# Mutational analysis of a nanobody designed against a Haloarcula DUF7344 protein

The target was a DUF7344 domain-containing protein from Haloarcula, possibly a single domain of it, with the sequence: MADAGSVDELFRALADSRRRAALSCLATHGELALPDLADELAEIEYGRPLTEIDPESVTELYFDLYHSHVPCLVAADLVEYDQPQDHVAITDHGDIAQSELVEQARTLVTP

The starting nanobody had the sequence: DVQLVESGGGLVQPGGSLRLSCAASGFTFSIASMGWFRQAPGKEREFIGAIKVDSGSTYYEVSEKGRFTISRDNSKNTLYLQMNSLRPEDTAVYYCAAYARLSGGRTKIYWGQGTLVTVSS

Predicted starting complex, target first:
């Protein structure tokens, strides 16, 4: 059961557009190697194929996922991270958050 | 080939200082994010800090900020870790890391072989 601090952690985790996009990708795939998640997010953010994106830009995205975004999603129990395999997987809570919170919030801001 | 070779490890007494070096090749050093990790026996690899290319700033794990300093010298393709006020719990193998995407490959963390630091009386 979540307490008030856990609810705050959930909404802090979902307040960032990159973290929401990551959760969406993971909801589709279930689990991804972190480099594959970084590749997919880079294509989304830059709007072009991975081969047309500077390698440095993708490595900085991977860096931010590894050190900031994935830990934030783990703390909110939205994903699990397997450090030996460098894999991230959506949890049941993550699936619900994506379908019931993130997508519903999008409808509130779309005209 | 990405190559990272750490050096400067050894035995040091508690309260002492040590400077680690990481010689890097096989990628463009001046535009790479680079960092230091450590791994104590039986534990997972632990992040210490990094220099990010996009901001030029250093990013530290909070508990280490006051004792450890990361710097780099682009003219020597070398990353440094200055460690002060060392404690027995700092005993670990210290690894240099580079965040890179090579042509035709995936983005990943490239690791050195490590250098052992032992803090003991």
């Amino acid at each position: 059961m979540a307490d008030a601090g856990s609810v705050d952690e959930l909404f802090r985790a979902l307040a960032d557009s990159r973290r929401r996009a990551a959760l969406s990708c993971l909801a589709t795939h279930g689990e991804l190697a972190l480099p594959d998640l970084a590749d997919e997010l880079a294509e989304i953010e830059y709007g072009r194929p991975l081969t047309e994106i500077d390698p440095e830009s993708v490595t900085e995205l991977y860096f931010d996922l590894y050190h900031s975004h994935v830990p934030c999603l783990v703390a909110a129990d939205l994903v699990e991270y397997d450090q030996p395999q460098d894999h991230v997987a959506i949890t049941d809570h993550g699936d619900i958050a994506q379908s019931e919170l993130v997508e519903q919030a999008r409808t509130l801001v779309t005209p | 080939d990405v190559q990272l070779v750490e050096s400067g490890g050894g035995l040091v007494q508690p309260g002492g200082s040590l400077r680690l070096s990481c010689a890097a090749s096989g990628f463009t050093f001046s535009i790479a994010s680079m960092g230091w990790f450590r791994q104590a026996p039986g534990k997972e690899r632990e992040f210490i800090g990094a220099i990010k290319v996009d901001s030029g700033s250093t990013y530290y794990e909070v508990s280490e900020k006051g004792r450890f300093t990361i710097s780099r010298d682009n003219s020597k393709n070398t990353l440094y870790l200055q460690m002060n006020s060392l404690r027995p719990e700092d005993t670990a193998v210290y690894y240099c890391a580079a965040y890179a995407r090579l042509s035709g490959g995936r983005t990943k963390i490239y690791w050195g072989q490590g250098t052992l630091v032992t803090v003991s009386s």

Residues were numbered sequentially along each chain, not by an antibody convention. The target site was largely helical, combining acidic residues such as Asp39 and Glu60 with Pro35, Pro55 and the rings of Tyr62, Phe63, Tyr66 and His67. The binder engaged it through all three complementarity-determining regions (CDRs) and part of its framework.

All structures and outcomes were computed, and binding was never measured. Each trial was compared with the parent, the best design at that point.

## D54R and R106S

Binder Asp54, in CDR2, lay against the like-charged target Glu60. Arg106, in CDR3, touched target Pro35 and formed a salt bridge with target Asp36. The prediction for D54R with R106S was a probable improvement, and both were carried forward.

The pose shifted. Binder Arg54 formed a salt bridge with target Asp54 and a backbone hydrogen bond to target Glu56, while Ser106 only grazed the target. Binder Ser33 moved its hydrogen bond from target Glu60 to Thr59. Relief of charge repulsion plausibly contributed, although neither mutation was tested alone.

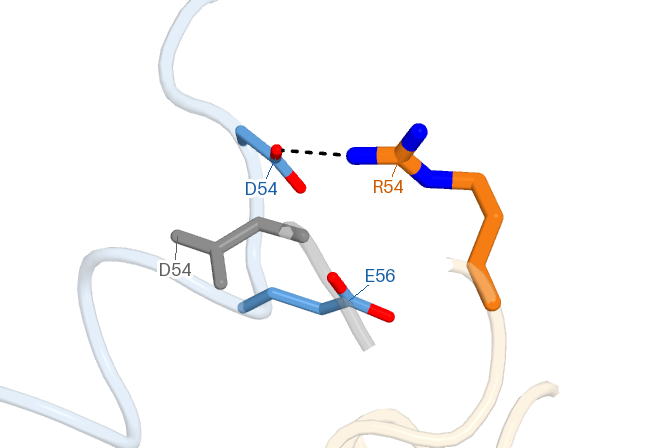
D54R near target Asp54 and Glu56, with the old binder laid onto the new pose, the old side chain gray, the new one orange and target residues blue. Here and below, any dashes link polar atoms that lie close in one sampled model; the discussion ignores those that don't recur across predictions.

## R101K

Binder Arg101, in CDR3, rested on target Pro55 and hydrogen-bonded to the target backbone at Ile53. For binding, R101K was predicted to be strongly detrimental. No reliable pose emerged, suggesting that positive charge alone was insufficient here.

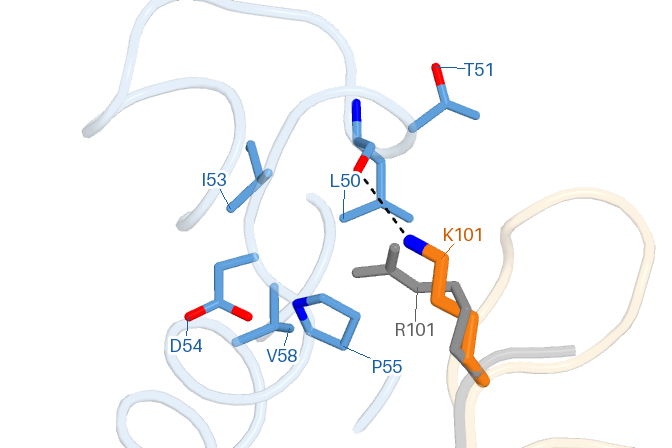
R101K beside target Leu50, Ile53 and Pro55.

## R101H

R101H offered the same target residues, Ile53 and Pro55, a shorter, mostly neutral ring. In the model, it appeared to impair binding severely. The binder could not be placed with confidence, leaving no contacts to explain the loss.

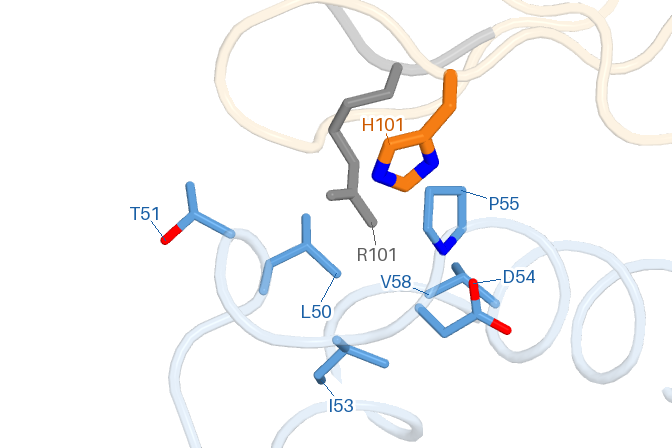
R101H beside target Ile53, Pro55 and Val58.

## A50L and K52R

In the binder's CDR2, Ala50 touched target Phe63, while Lys52 lay along target Glu56 and formed a salt bridge with Glu60. The computed result of A50L with K52R was a probable large impairment. The pose was uncertain. Either larger side chain might have crowded the helical surface.

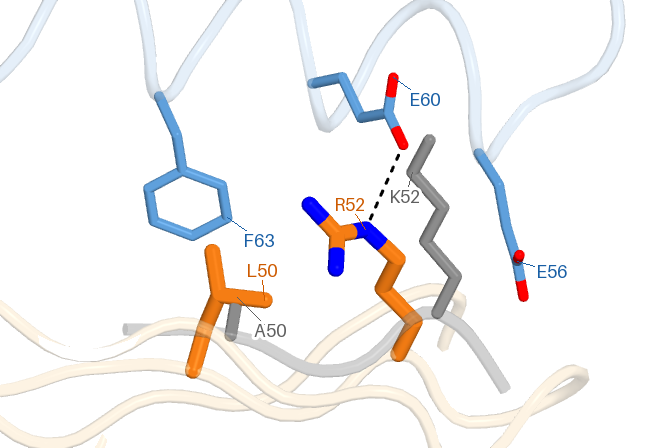
K52R and A50L with target Glu56, Glu60 and Phe63.

## I109V

Binder Ile109, in CDR3, packed against target Tyr62. For binding, I109V was predicted to be beneficial, and this variant became the parent. Val109 retained that contact and also met target Pro35. Removing one carbon may have let the branched hydrophobic side chain settle more closely against these rings.

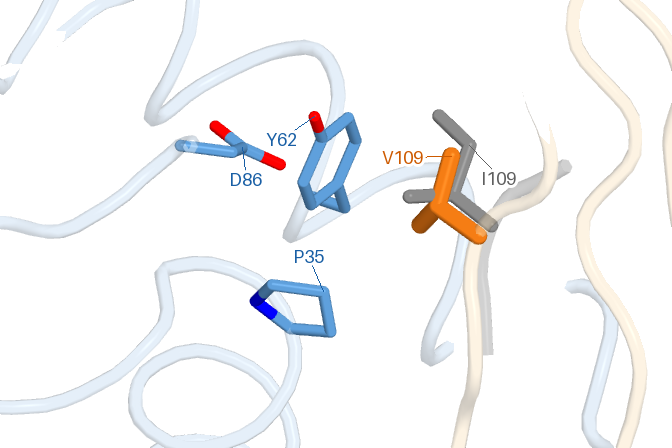
I109V with target Pro35, Tyr62 and Asp86.

## A32I

Binder Ala32, in CDR1, sat against target Pro55. A32I appeared to weaken modelled binding greatly. Ile32 additionally reached target Glu56 and Thr59, but binder Arg101 lost the hydrogen bonds it had been making to the target backbone at Leu50 and Ile53. Isoleucine was perhaps bulky enough to disturb the surrounding fit despite its broader contact.

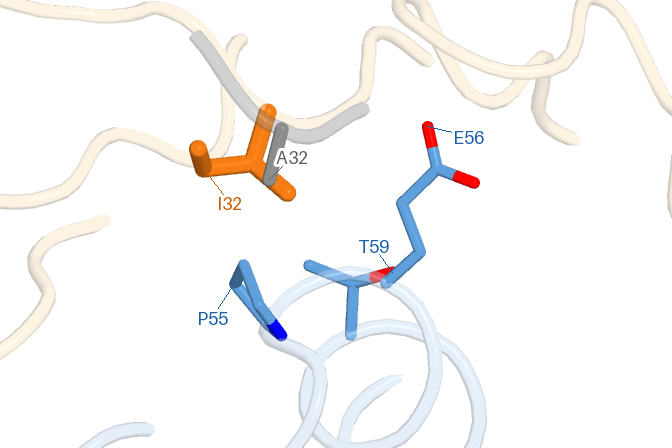
A32I with target Pro55, Glu56 and Thr59.

## A32R and Y59S

This trial altered binder Ala32, on target Pro55, and CDR2 residue Tyr59, on target Phe63. For A32R with Y59S, the prediction was a probable severe impairment. No dependable complex was obtained. Added bulk at position 32 or loss of the ring at 59 could have been responsible.

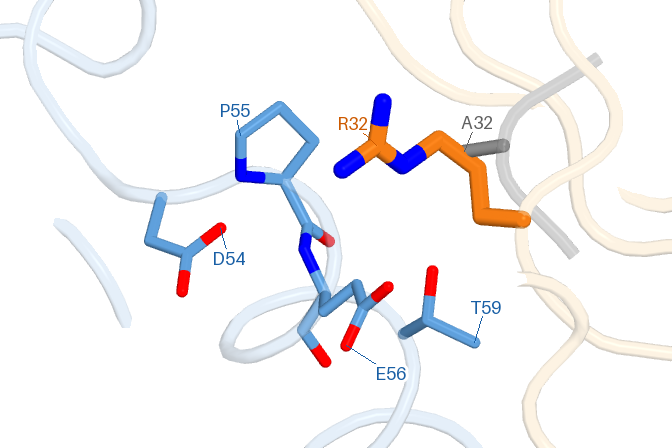
A32R with target Asp54, Pro55, Glu56 and Thr59.

## R101D

In the parent, Arg101 touched target Pro55 and bonded to the target backbone at Leu50 and Ile53. For binding, R101D was computed to be highly detrimental. The placement was unreliable. A carboxylate would probably be unwelcome near backbone carbonyls on an acidic surface, although this would not explain the other losses at this position.

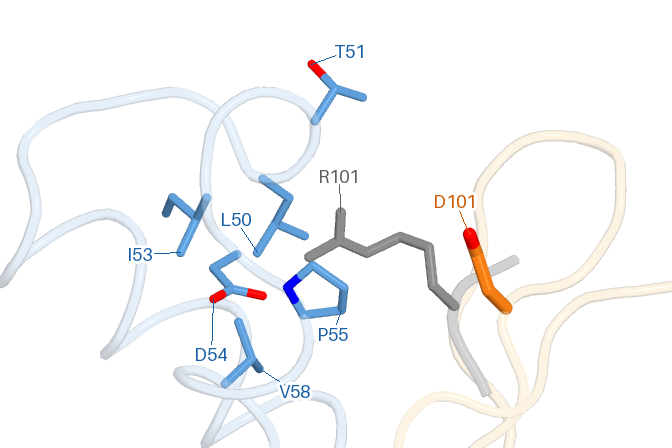
R101D laid onto the parent's pose, near target Leu50, Ile53 and Asp54.

## V53R and R101V

Binder Val53, in CDR2, made a backbone hydrogen bond to target Glu56, and Arg101 contacted target Leu50, Ile53 and Pro55. Together, V53R and R101V appeared to impair predicted binding sharply. Without a trustworthy pose or separate variants, the cause remained unassigned.

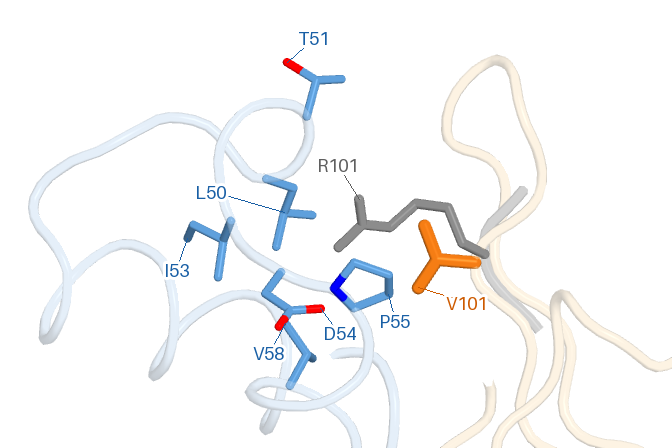
R101V laid onto the parent's pose, near target Leu50, Ile53 and Pro55.

## S33T

Binder Ser33, in CDR1, hydrogen-bonded to target Thr59 and packed against it and Phe63. The model's verdict on S33T was a probable major impairment. It gave no convincing pose. Because threonine retains a hydroxyl, the result suggested little room for its extra methyl group.

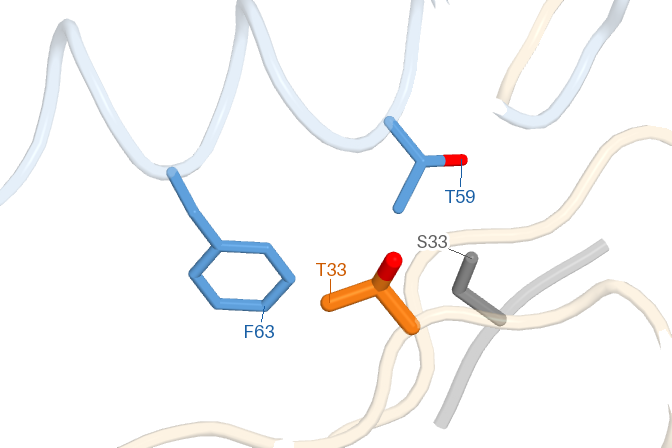
S33T with target Thr59 and Phe63.

## Y59H and R101M

Binder Tyr59 lay on target Phe63, and Arg101 spanned target Leu50, Ile53 and Pro55. For binding, Y59H with R101M was predicted to be very detrimental. The binder's position was unresolved, and the effect of the smaller ring could not be separated from that of methionine.

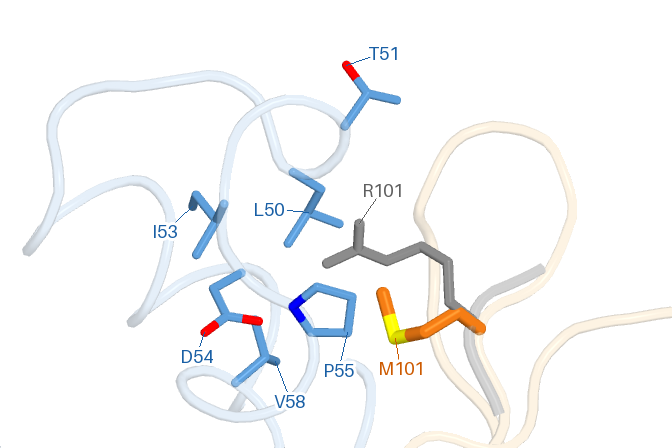
R101M beside target Leu50, Ile53 and Pro55.

## G105A

Binder Gly105, in CDR3, only brushed target Leu50 and Thr51. G105A appeared to reduce computed binding substantially. Ala105 made similarly marginal contact with target Asp39 and Leu50, which did not explain the loss. The loop may have needed a backbone conformation favored by glycine.

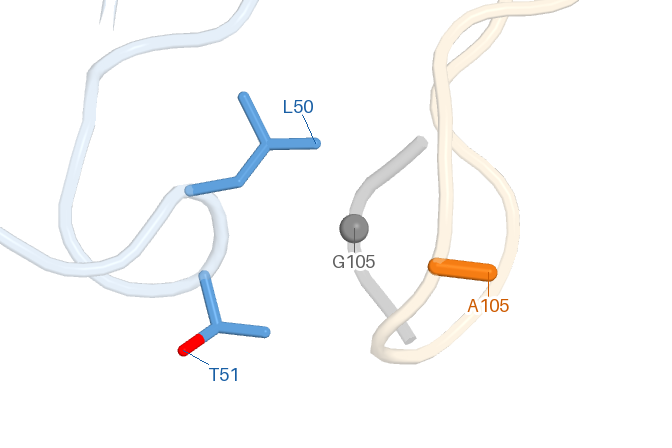
G105A with target Leu50 and Thr51.

## S33A and Y59F

Each mutation removed a binder hydroxyl, from Ser33, which bonded to target Thr59 and touched Phe63, and from Tyr59, also on target Phe63. The prediction for S33A with Y59F was a probable impairment.

Phe59 still met target Phe63, whereas Ala33 kept only its packing against target Thr59. Binder Val53 also lost its backbone bond to target Glu56. These changes were consistent with a role for the serine hydroxyl, but did not isolate it.

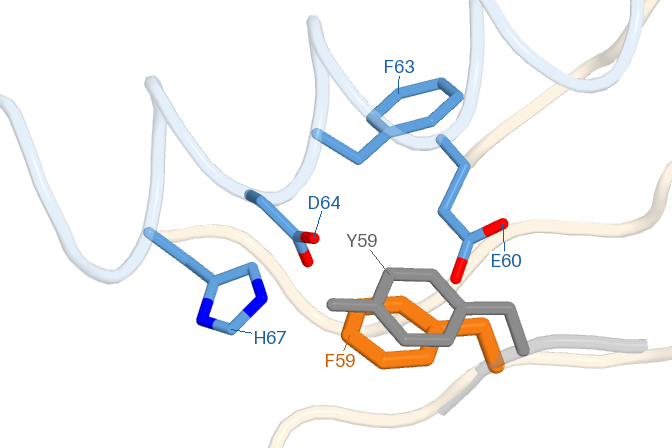
Y59F with target Glu60, Phe63, Asp64 and His67.

## Y99F

Binder Tyr99, in CDR3, nestled against target Thr59, Tyr62 and Phe63. For binding, Y99F was predicted to be beneficial, and it was carried forward. Phe99 kept the same neighbors. The tyrosine's initial hydrogen bond to target His67 was already absent in the parent, so removing the hydroxyl may have spared the cost of burying an unpaired polar group.

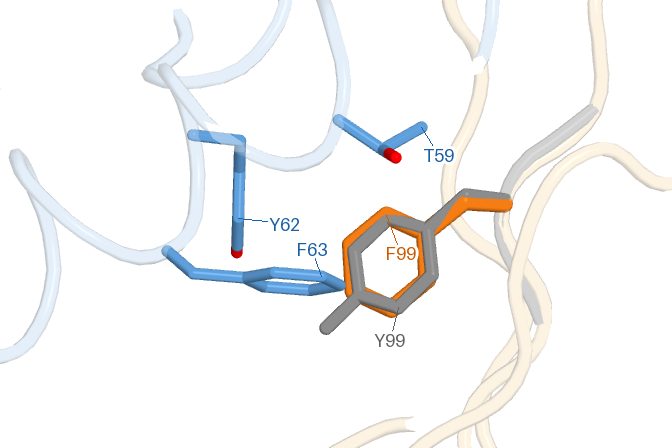
Y99F with target Thr59, Tyr62 and Phe63.

## A32V

Binder Ala32 still rested on target Pro55. A32V appeared to have little effect on predicted binding and was not retained. Val32 touched target Pro55, Glu56 and Thr59, just as isoleucine had. Their different outcomes therefore seemed to reflect size, with valine small enough to be accommodated.

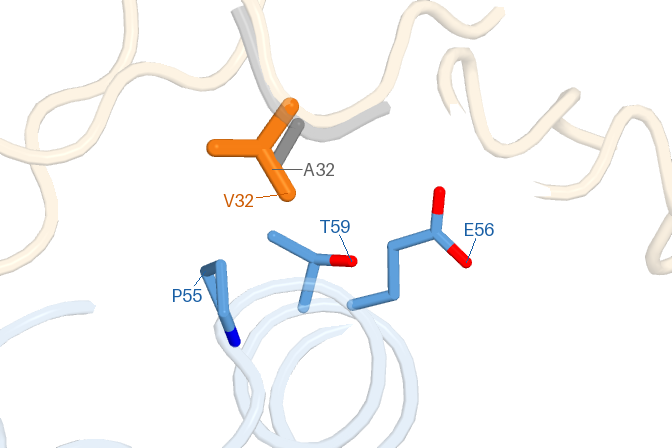
A32V with target Pro55, Glu56 and Thr59.

## R101Y

R101Y placed an aromatic ring where binder Arg101 met target Pro55 and the backbone of Leu50 and Ile53. The computed outcome was a probable large impairment. Tyr101 kept only the proline contact, the pose shifted, and binder Tyr59 lost its packing against target Glu60. The rigid ring may not have fitted the parent's arrangement.

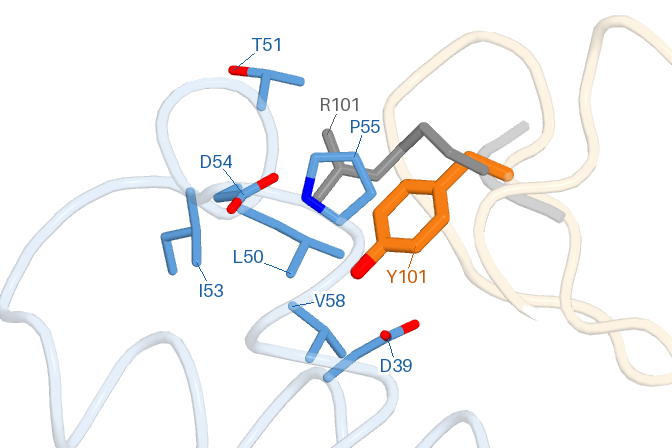
R101Y with target Asp39, Leu50, Ile53 and Pro55.

## R101S

R101S greatly shortened the binder side chain that reached target Leu50, Ile53 and Pro55. For binding, it was predicted to be roughly neutral, and the parent was kept. Ser101 touched target Pro55 without arginine's hydrogen bonds. Neither those bonds nor the charge therefore seemed essential, and their loss alone could not account for the earlier results. A small, neutral, polar residue may have avoided penalties that the other replacements incurred.

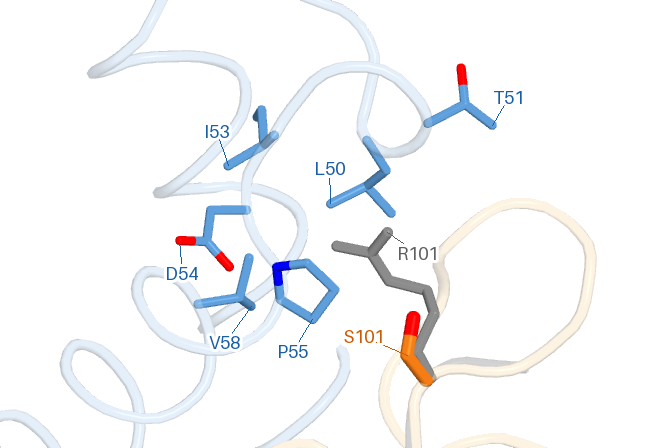
R101S beside target Leu50, Ile53 and Pro55.

## A32L and F99Y

A32L enlarged binder Ala32 beside target Pro55, while F99Y restored the hydroxyl to the ring facing target Thr59, Tyr62 and Phe63. The pair appeared to impair modelled binding severely. No credible pose was found. The reversion undid an earlier gain and leucine may have been too large, but their shares were unknown.

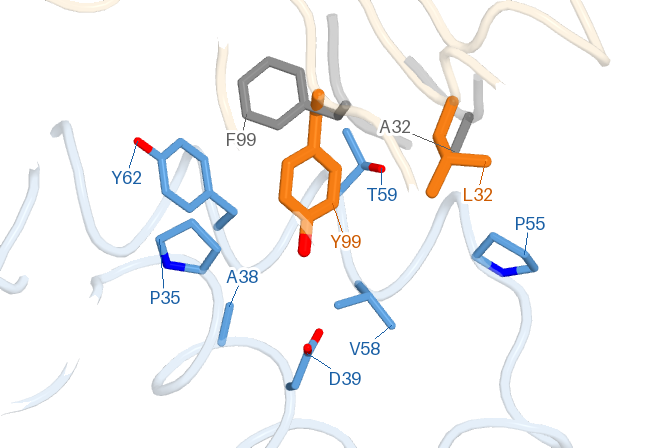
F99Y and A32L with target Pro55, Thr59 and Tyr62.

## The design carrying D54R, Y99F, R106S and I109V

The best design had a confidently modelled interface and was predicted to bind far better than the starting nanobody. Its sequence was: DVQLVESGGGLVQPGGSLRLSCAASGFTFSIASMGWFRQAPGKEREFIGAIKVRSGSTYYEVSEKGRFTISRDNSKNTLYLQMNSLRPEDTAVYYCAAFARLSGGSTKVYWGQGTLVTVSS

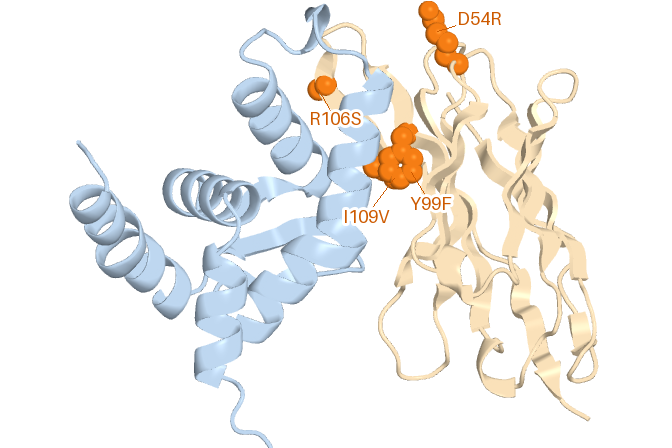
The whole complex, with the target pale blue, the binder pale orange and side chains differing from the start as orange spheres.

The predictions favored a hydrophobic center with polar edges. Binder Phe37, Phe47, Ala50 and Phe99 covered target Tyr62, Phe63, Tyr66 and His67, with Val109 alongside at target Pro35 and Tyr62. Phenylalanine was preferred to tyrosine at 99, and valine to isoleucine at 109. Binder Tyr59 adjoined this center and, in the best design, hydrogen-bonded to target Asp64 and His67.

Facing the target's acidic Asp54, Glu56 and Glu60, the favored CDR2 carried basic Lys52 and Arg54, the latter introduced together with Ser106 in CDR3. Binder Arg45, Ser55 and Thr107 supplied further hydrogen bonds but were never varied.

Elsewhere in the binder, the predictions favored small residues: alanine or valine at 32, serine at 33 and glycine at 105. Position 101 accepted arginine or serine, but not lysine, histidine, aspartate or tyrosine. Above all, they argued against adding bulk at close contacts, where even one methyl group could sharply weaken expected binding.